Engineer: The target is an IrrE N-terminal-like domain-containing protein from Bacillales.

Target sequence: MLHSLLQEICEPQTWLESRVYLLLQHHGIDSPEQIDLHLLCETYGIEIHRICGRSRTHAHPFSPGRYVIAVDERLDLATQRVKIAHELGHLLLHEGIQPQSSEWMIDWQESQANHFAEHLLLPIYMMSPLLVDCSRYNAPAVLAQRFQVPMPLARARFERILSRMYAKGFPVYG

Starting binder: MKSRRELEDEAMNLLQKLMEELAKSSSGDEDDEEEDKALFKAAMEKVVKMFPDDDDMSDLLEVFR

The predicted pose of the binder on its target:
Amino acid sequence: MLHSLLQEICEPQTWLESRVYLLLQHHGIDSPEQIDLHLLCETYGIEIHRICGRSRTHAHPFSPGRYVIAVDERLDLATQRVKIAHELGHLLLHEGIQPQSSEWMIDWQESQANHFAEHLLLPIYMMSPLLVDCSRYNAPAVLAQRFQVPMPLARARFERILSRMYAKGFPVYG
Amino acid sequence: MKSRRELEDEAMNLLQKLMEELAKSSSGDEDDEEEDKALFKAAMEKVVKMFPDDDDMSDLLEVFR
């Protein structure tokens, strides 16, 4: 019963999470250390460049259908990973940037890209063994360290899992 | 015939196409933009109602609060 619930909540629960799960499985990514954004981006025709300036994405000037993600090198490495994953979400979900988009359209797409990054960097199926041995107080820190993401993202991910457990009528961590 | 996952994909693809059509036809008028926003929000509400347990879709709808 309890083991079955842990398996259920640690499988993809949403449309977007399922798409990211299939992407990770297609590339044989089974552990946090295997989430290599450079390798993933390369398979999709995306180059990652570190710059001293604000992060951005643009089409490759000489290679049709290829893109460049320029990430701000002044950010810590965990934050750089989030920025890259976010931009990858835009490219894979929206097929590029829409220059005529109104503010609400941009906000909607930004929310979607943020969730894509969460699912890609903190895959639900990799978290089950870690969460079994955590308290609610140390779980965000364990996730941030293991998946190399900022604490706010790890905390948001953990709260989502707690919310899903509560919705299924099971006790949450004390 | 179609799986739930396939239906979810179709619904989200239709929303994406609607957004692209609204962006392409945008006049920049504030009244037209509010009408477009309301149209998209109504479409998104229907999708969330079809898949009420999908917390990513619910979060996307919250953009319009």

Analyst: All structures and binding effects here are computed rather than measured, reflecting how a structure prediction model judges the interface.

Engineer: What does the first trial, D54M in the binder's loop before helix 3, do?

Analyst: Predicted affinity falls sharply. The aspartate rests against target T14 and hydrogen-bonds to the backbone of target W15. Methionine only grazes that stretch, so a polar anchor is probably lost. The starting design remains the reference.

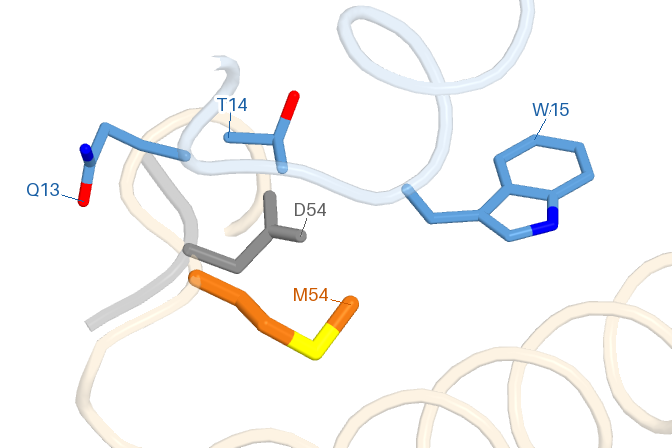
D54M beside target Q13, T14 and W15, with the old side chain gray, the new one orange and target residues blue. Only one of the repeated predictions is pictured each time, with dashes for its possible hydrogen bonds; the text counts only contacts that most of the models share.

Engineer: And A23T, in helix 1?

Analyst: Predicted binding is essentially unchanged. Alanine sits against target M105, while the larger threonine just brushes it and its neighbors. That small contact seems dispensable, though the reference keeps alanine.

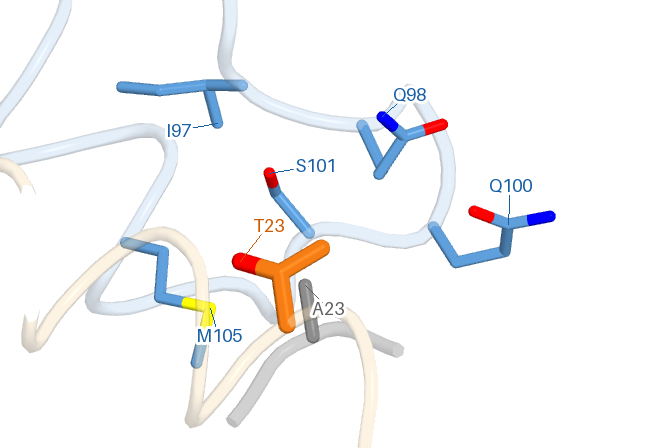
A23T with target I97, Q98, Q100, S101 and M105.

Engineer: What about E20R, on the same helix?

Analyst: Predicted affinity rises, and this becomes the reference. Glutamate has no steady partner, whereas arginine forms a salt bridge with target E95, so reversing the charge plausibly suits this loop. Binder Q16 also gains a hydrogen bond to the backbone of target L93.

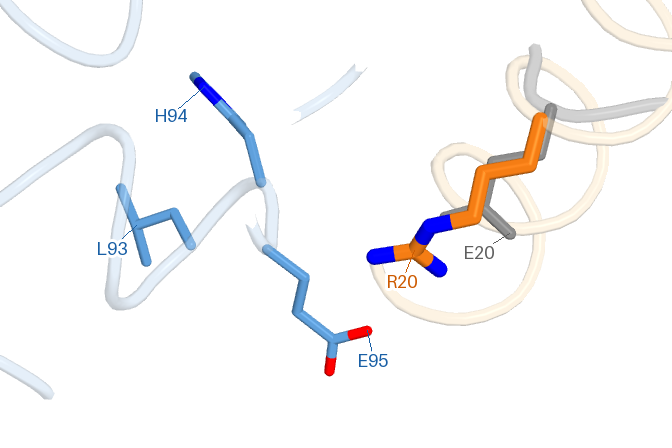
E20R with target L93, H94 and E95.

Engineer: How do D56Q and D59H fare together in helix 3?

Analyst: They bring a large predicted loss. In the reference, binder D56 hydrogen-bonds to target T14 and H119 and pairs with R160, while binder D59 hydrogen-bonds to target H115. The variant cannot be placed reliably, so its contacts are unknown. Removing both negative charges may be the cause, but neither swap is isolated.

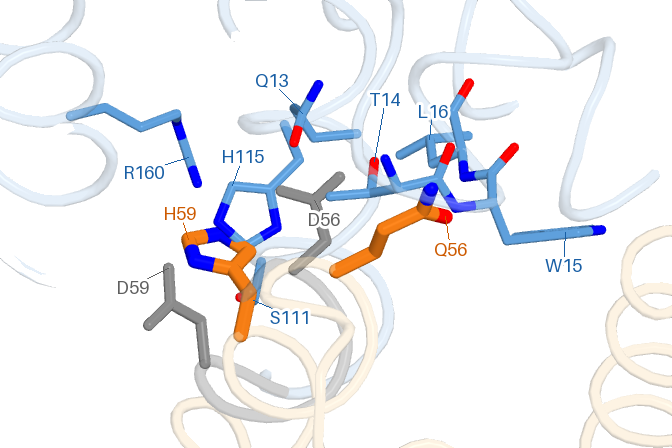
D56Q and D59H, laid onto the earlier design's pose, with target Q13, T14, W15, L16, S111, H115 and R160.

Engineer: What happens with V63I, further along helix 3?

Analyst: The swap is predicted to be harmless, but is not kept. Both branched side chains lie against target D107 and W108, so the extra carbon apparently fits without adding much.

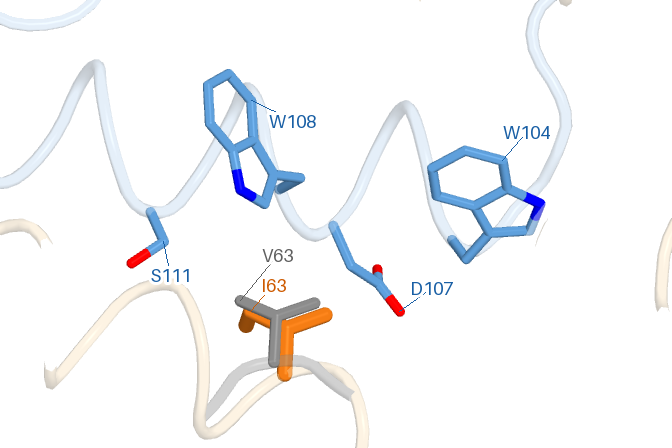
V63I with target W104, D107, W108 and S111.

Engineer: And D36E with F40L, in helix 2?

Analyst: This is expected to be a much weaker binder. Binder F40 touches both target W104 and W108, but leucine reaches only W104. Position 36 has little contact either way. Losing the broad aromatic ring is the likelier cause, although the trial cannot separate the swaps.

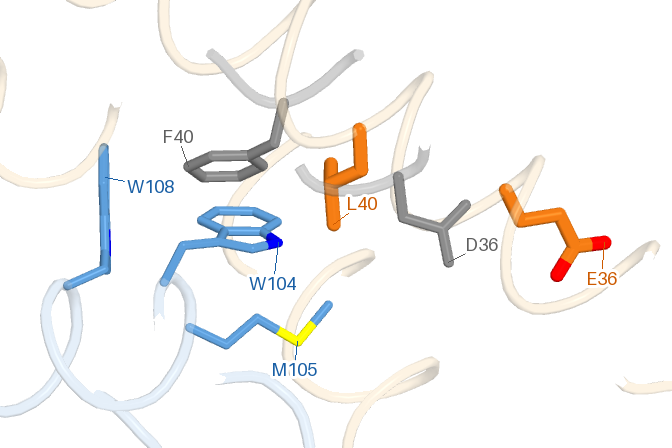
F40L and D36E with target W104, M105 and W108.

Engineer: What does D53L do in the loop before helix 3?

Analyst: Predicted affinity holds about level, and the reference stands. Either residue merely skims target Q13. Binder R20 loses its salt bridge here, suggesting that the pairing is not essential.

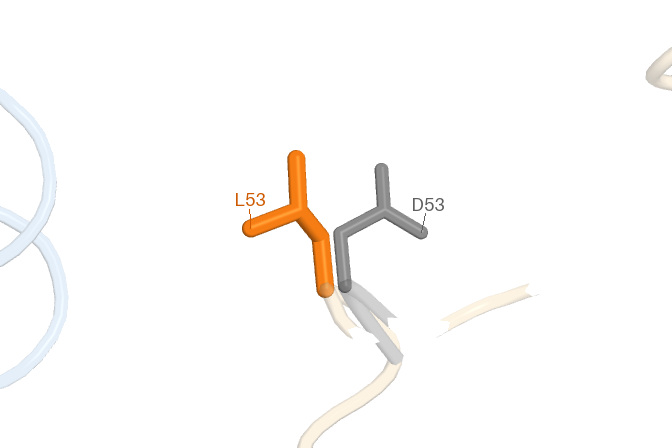
D53L, with no target residue close enough to draw.

Engineer: How about E8I in helix 1 with D56S in helix 3?

Analyst: Predicted binding is greatly reduced. Isoleucine gives up the glutamate's contact with target W15. Serine, short and uncharged, loses the aspartate's bonds to target T14, H119 and R160. Either could contribute, though D56 again falls under suspicion.

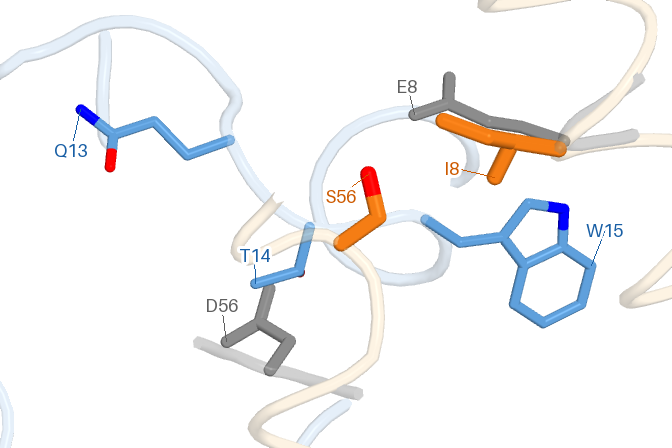
D56S and E8I, with the old binder laid onto the new pose, beside target Q13, T14 and W15.

Engineer: And D9N in helix 1 with E33P in helix 2?

Analyst: The pair is predicted to be harmful. Binder D9 hydrogen-bonds to target W15, which the neutral asparagine hardly reaches. Proline loses the glutamate's contact with target S102 and also constrains the backbone. The blame could lie with either swap.

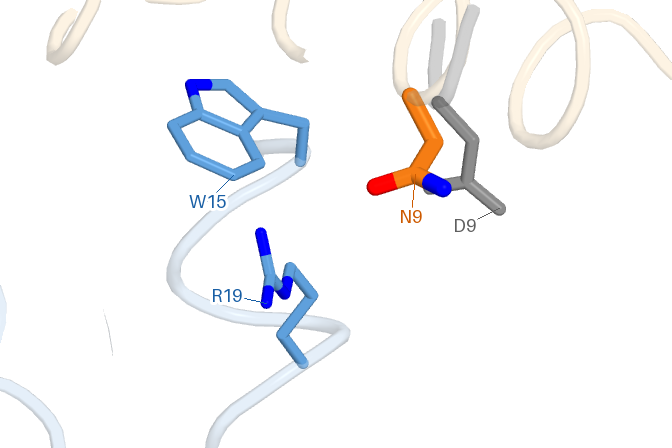
D9N with target W15 and R19.

Engineer: What comes of Q16Y in helix 1 with E33D in helix 2?

Analyst: A predicted gain, so both join E20R in the reference. Tyrosine trades glutamine's backbone hydrogen bond for packing against target L93, H94, W108 and Q112, plus a hydrogen bond to Q112. The shorter acid at binder position 33 goes from touching target S102 to hydrogen-bonding with S102 and W104. Both swaps plausibly help. Meanwhile, binder R20 leaves target E95 to lie against G96 and I97.

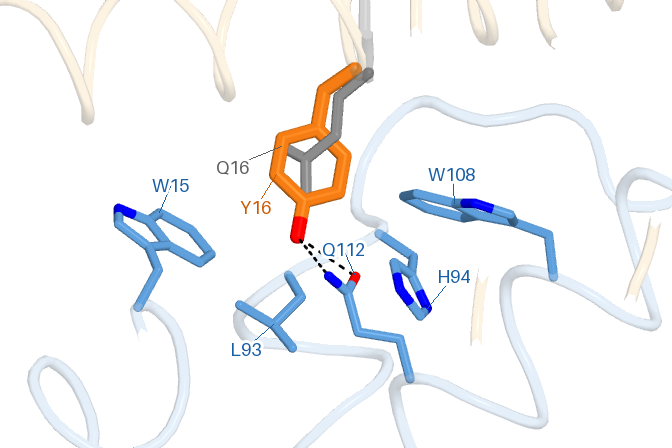
Q16Y with target W15, L93, H94, W108 and Q112.

Engineer: What about D31E, in helix 2?

Analyst: Predicted binding is effectively unchanged, and the swap is not adopted. Neither acid has a steady target contact, so the added length probably matters little.

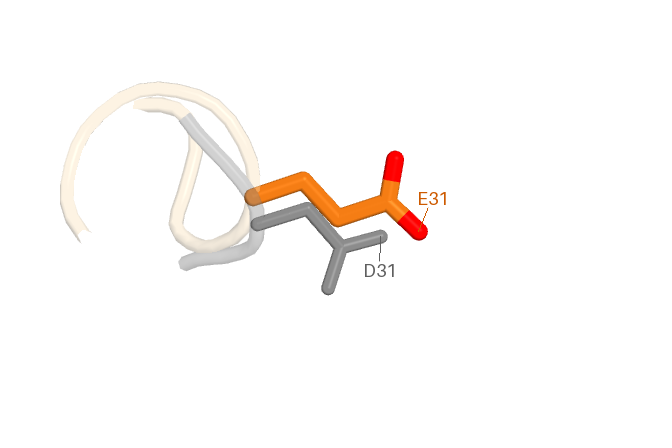
D31E, with no target residue near enough to show.

Engineer: And A23V in helix 1 with F64L in helix 3?

Analyst: Together they are predicted to be harmless, leaving the reference as it is. Valine keeps alanine's contact with target M105 and exchanges Q98 for Q100. Leucine still touches target W104 and W108, as phenylalanine does, so an aromatic ring seems optional at binder position 64.

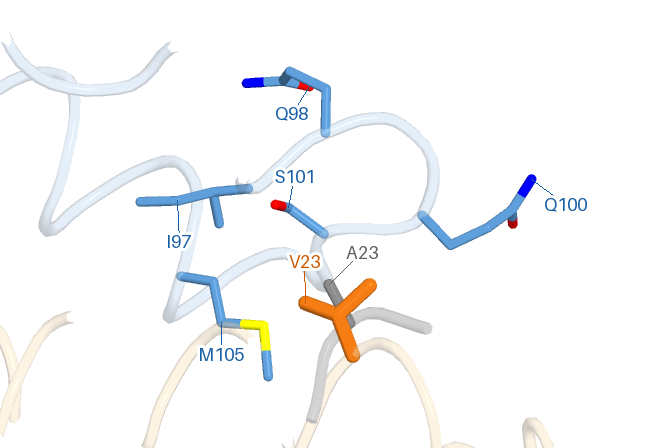
A23V with target I97, Q98, Q100, S101 and M105.

Engineer: How does M19R in helix 1 fare with D36Q in helix 2?

Analyst: Predicted affinity falls steeply. Methionine nestles among target I97, M105, W108 and Q109. Arginine gains hydrogen bonds to target Q112 and the L93 backbone but loses I97 and Q109, and binder Y16 stops packing against target W108 and Q112. Position 36 stays peripheral. A charge in this largely nonpolar site is the likelier problem, though it is not tested alone.

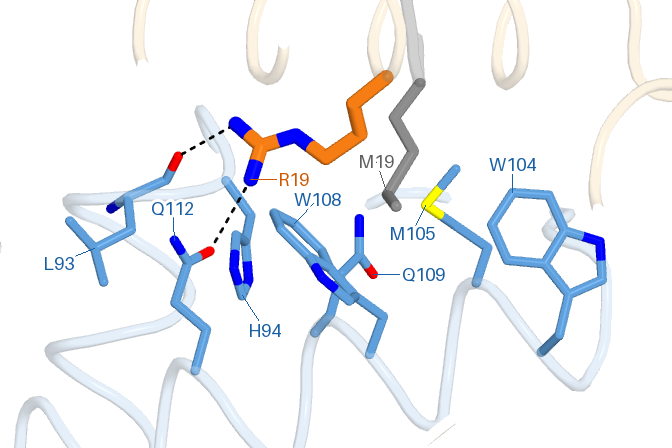
M19R with target L93, H94, W104, M105, W108, Q109 and Q112.

Engineer: What do D55E and S58R do in helix 3?

Analyst: There is no clear predicted gain or loss, and neither is kept. Glutamate preserves the aspartate's salt bridges to target R160 and R164 and adds a contact with T14. Neither serine nor arginine at binder position 58 engages the target steadily.

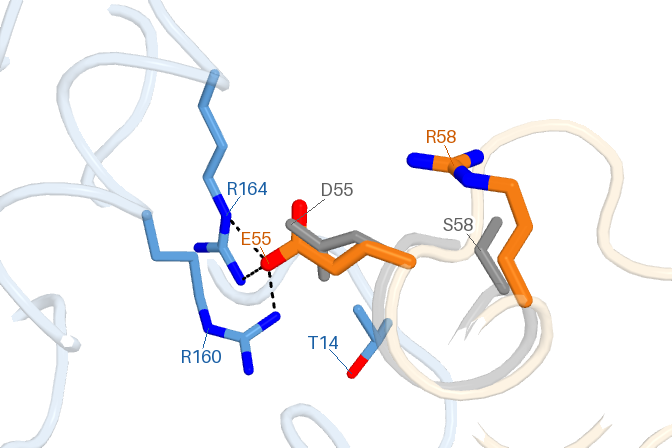
D55E and S58R with target T14, R160 and R164.

Engineer: And D55E with D29S, in the loop before helix 2?

Analyst: Predicted affinity again stays about the same, so the reference holds. Binder position 29 has no steady partner before or after, and E55 keeps both salt bridges. Either acid appears to suit those target arginines.

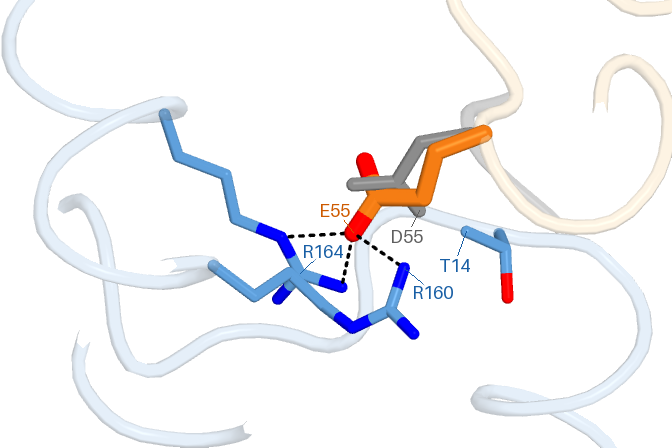
D55E with target T14, R160 and R164.

Engineer: What about M12L in helix 1 with D56E in helix 3?

Analyst: Predicted binding is reduced. Leucine touches target W15 just as methionine does. Glutamate retains the hydrogen bonds to target T14 and H119 but loses the salt bridge to R160, and binder M19 and R20 lose contact with target I97. The longer acid may fit less well, but M12L could also contribute.

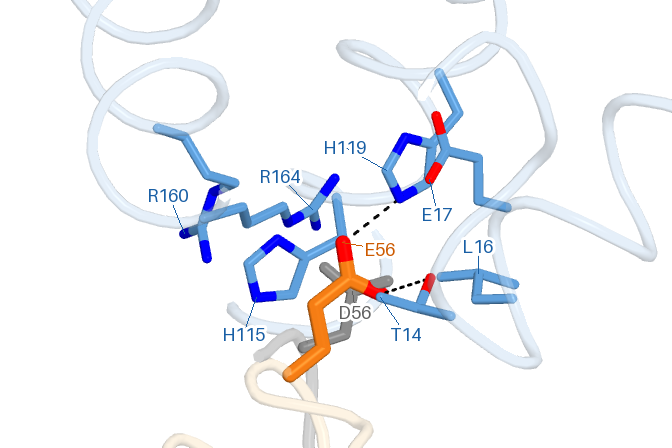
D56E with target T14, L16, E17, H115, H119, R160 and R164.

Engineer: Which design comes out best overall?

Analyst: The one carrying Q16Y, E20R and E33D. It is expected to be a stronger binder than the start, and its interface is predicted with confidence.

Final binder: MKSRRELEDEAMNLLYKLMRELAKSSSGDEDDDEEDKALFKAAMEKVVKMFPDDDDMSDLLEVFR

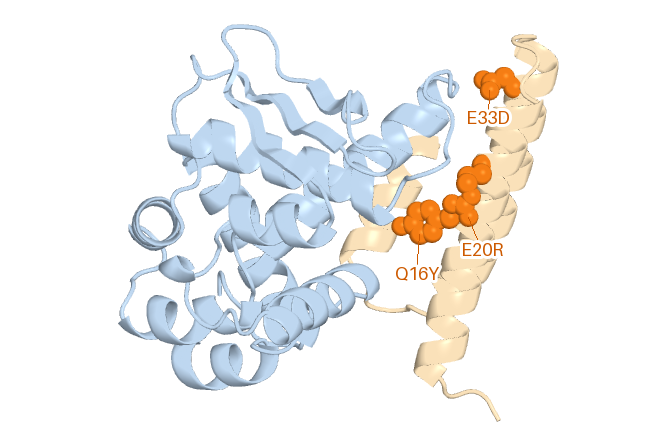
The whole final complex, with the target pale blue, the binder pale orange and side chains that differ from the start as orange spheres.

Engineer: So what does this target want from a binder?

Analyst: The predictions favor nonpolar cover over target W104, M105 and W108, supplied by binder M19, L22, F40, M44, L60, V63 and F64. Isoleucine at 63 and leucine at 64 are tolerated. Around that patch they favor arginine at binder position 20, and tyrosine at 16 together with aspartate at 33.

They also favor acids near the target's T14, W15, H115, H119, R160 and R164: aspartate at binder positions 54 and probably 56, and either acid at 55. Binder D9 and D59 look worth keeping for their hydrogen bonds, though that evidence comes from paired swaps.

The predictions argue against methionine at binder position 54 and, less certainly, against a charge at 19, a smaller side chain at 40, proline at 33, and a neutral or longer residue at 56.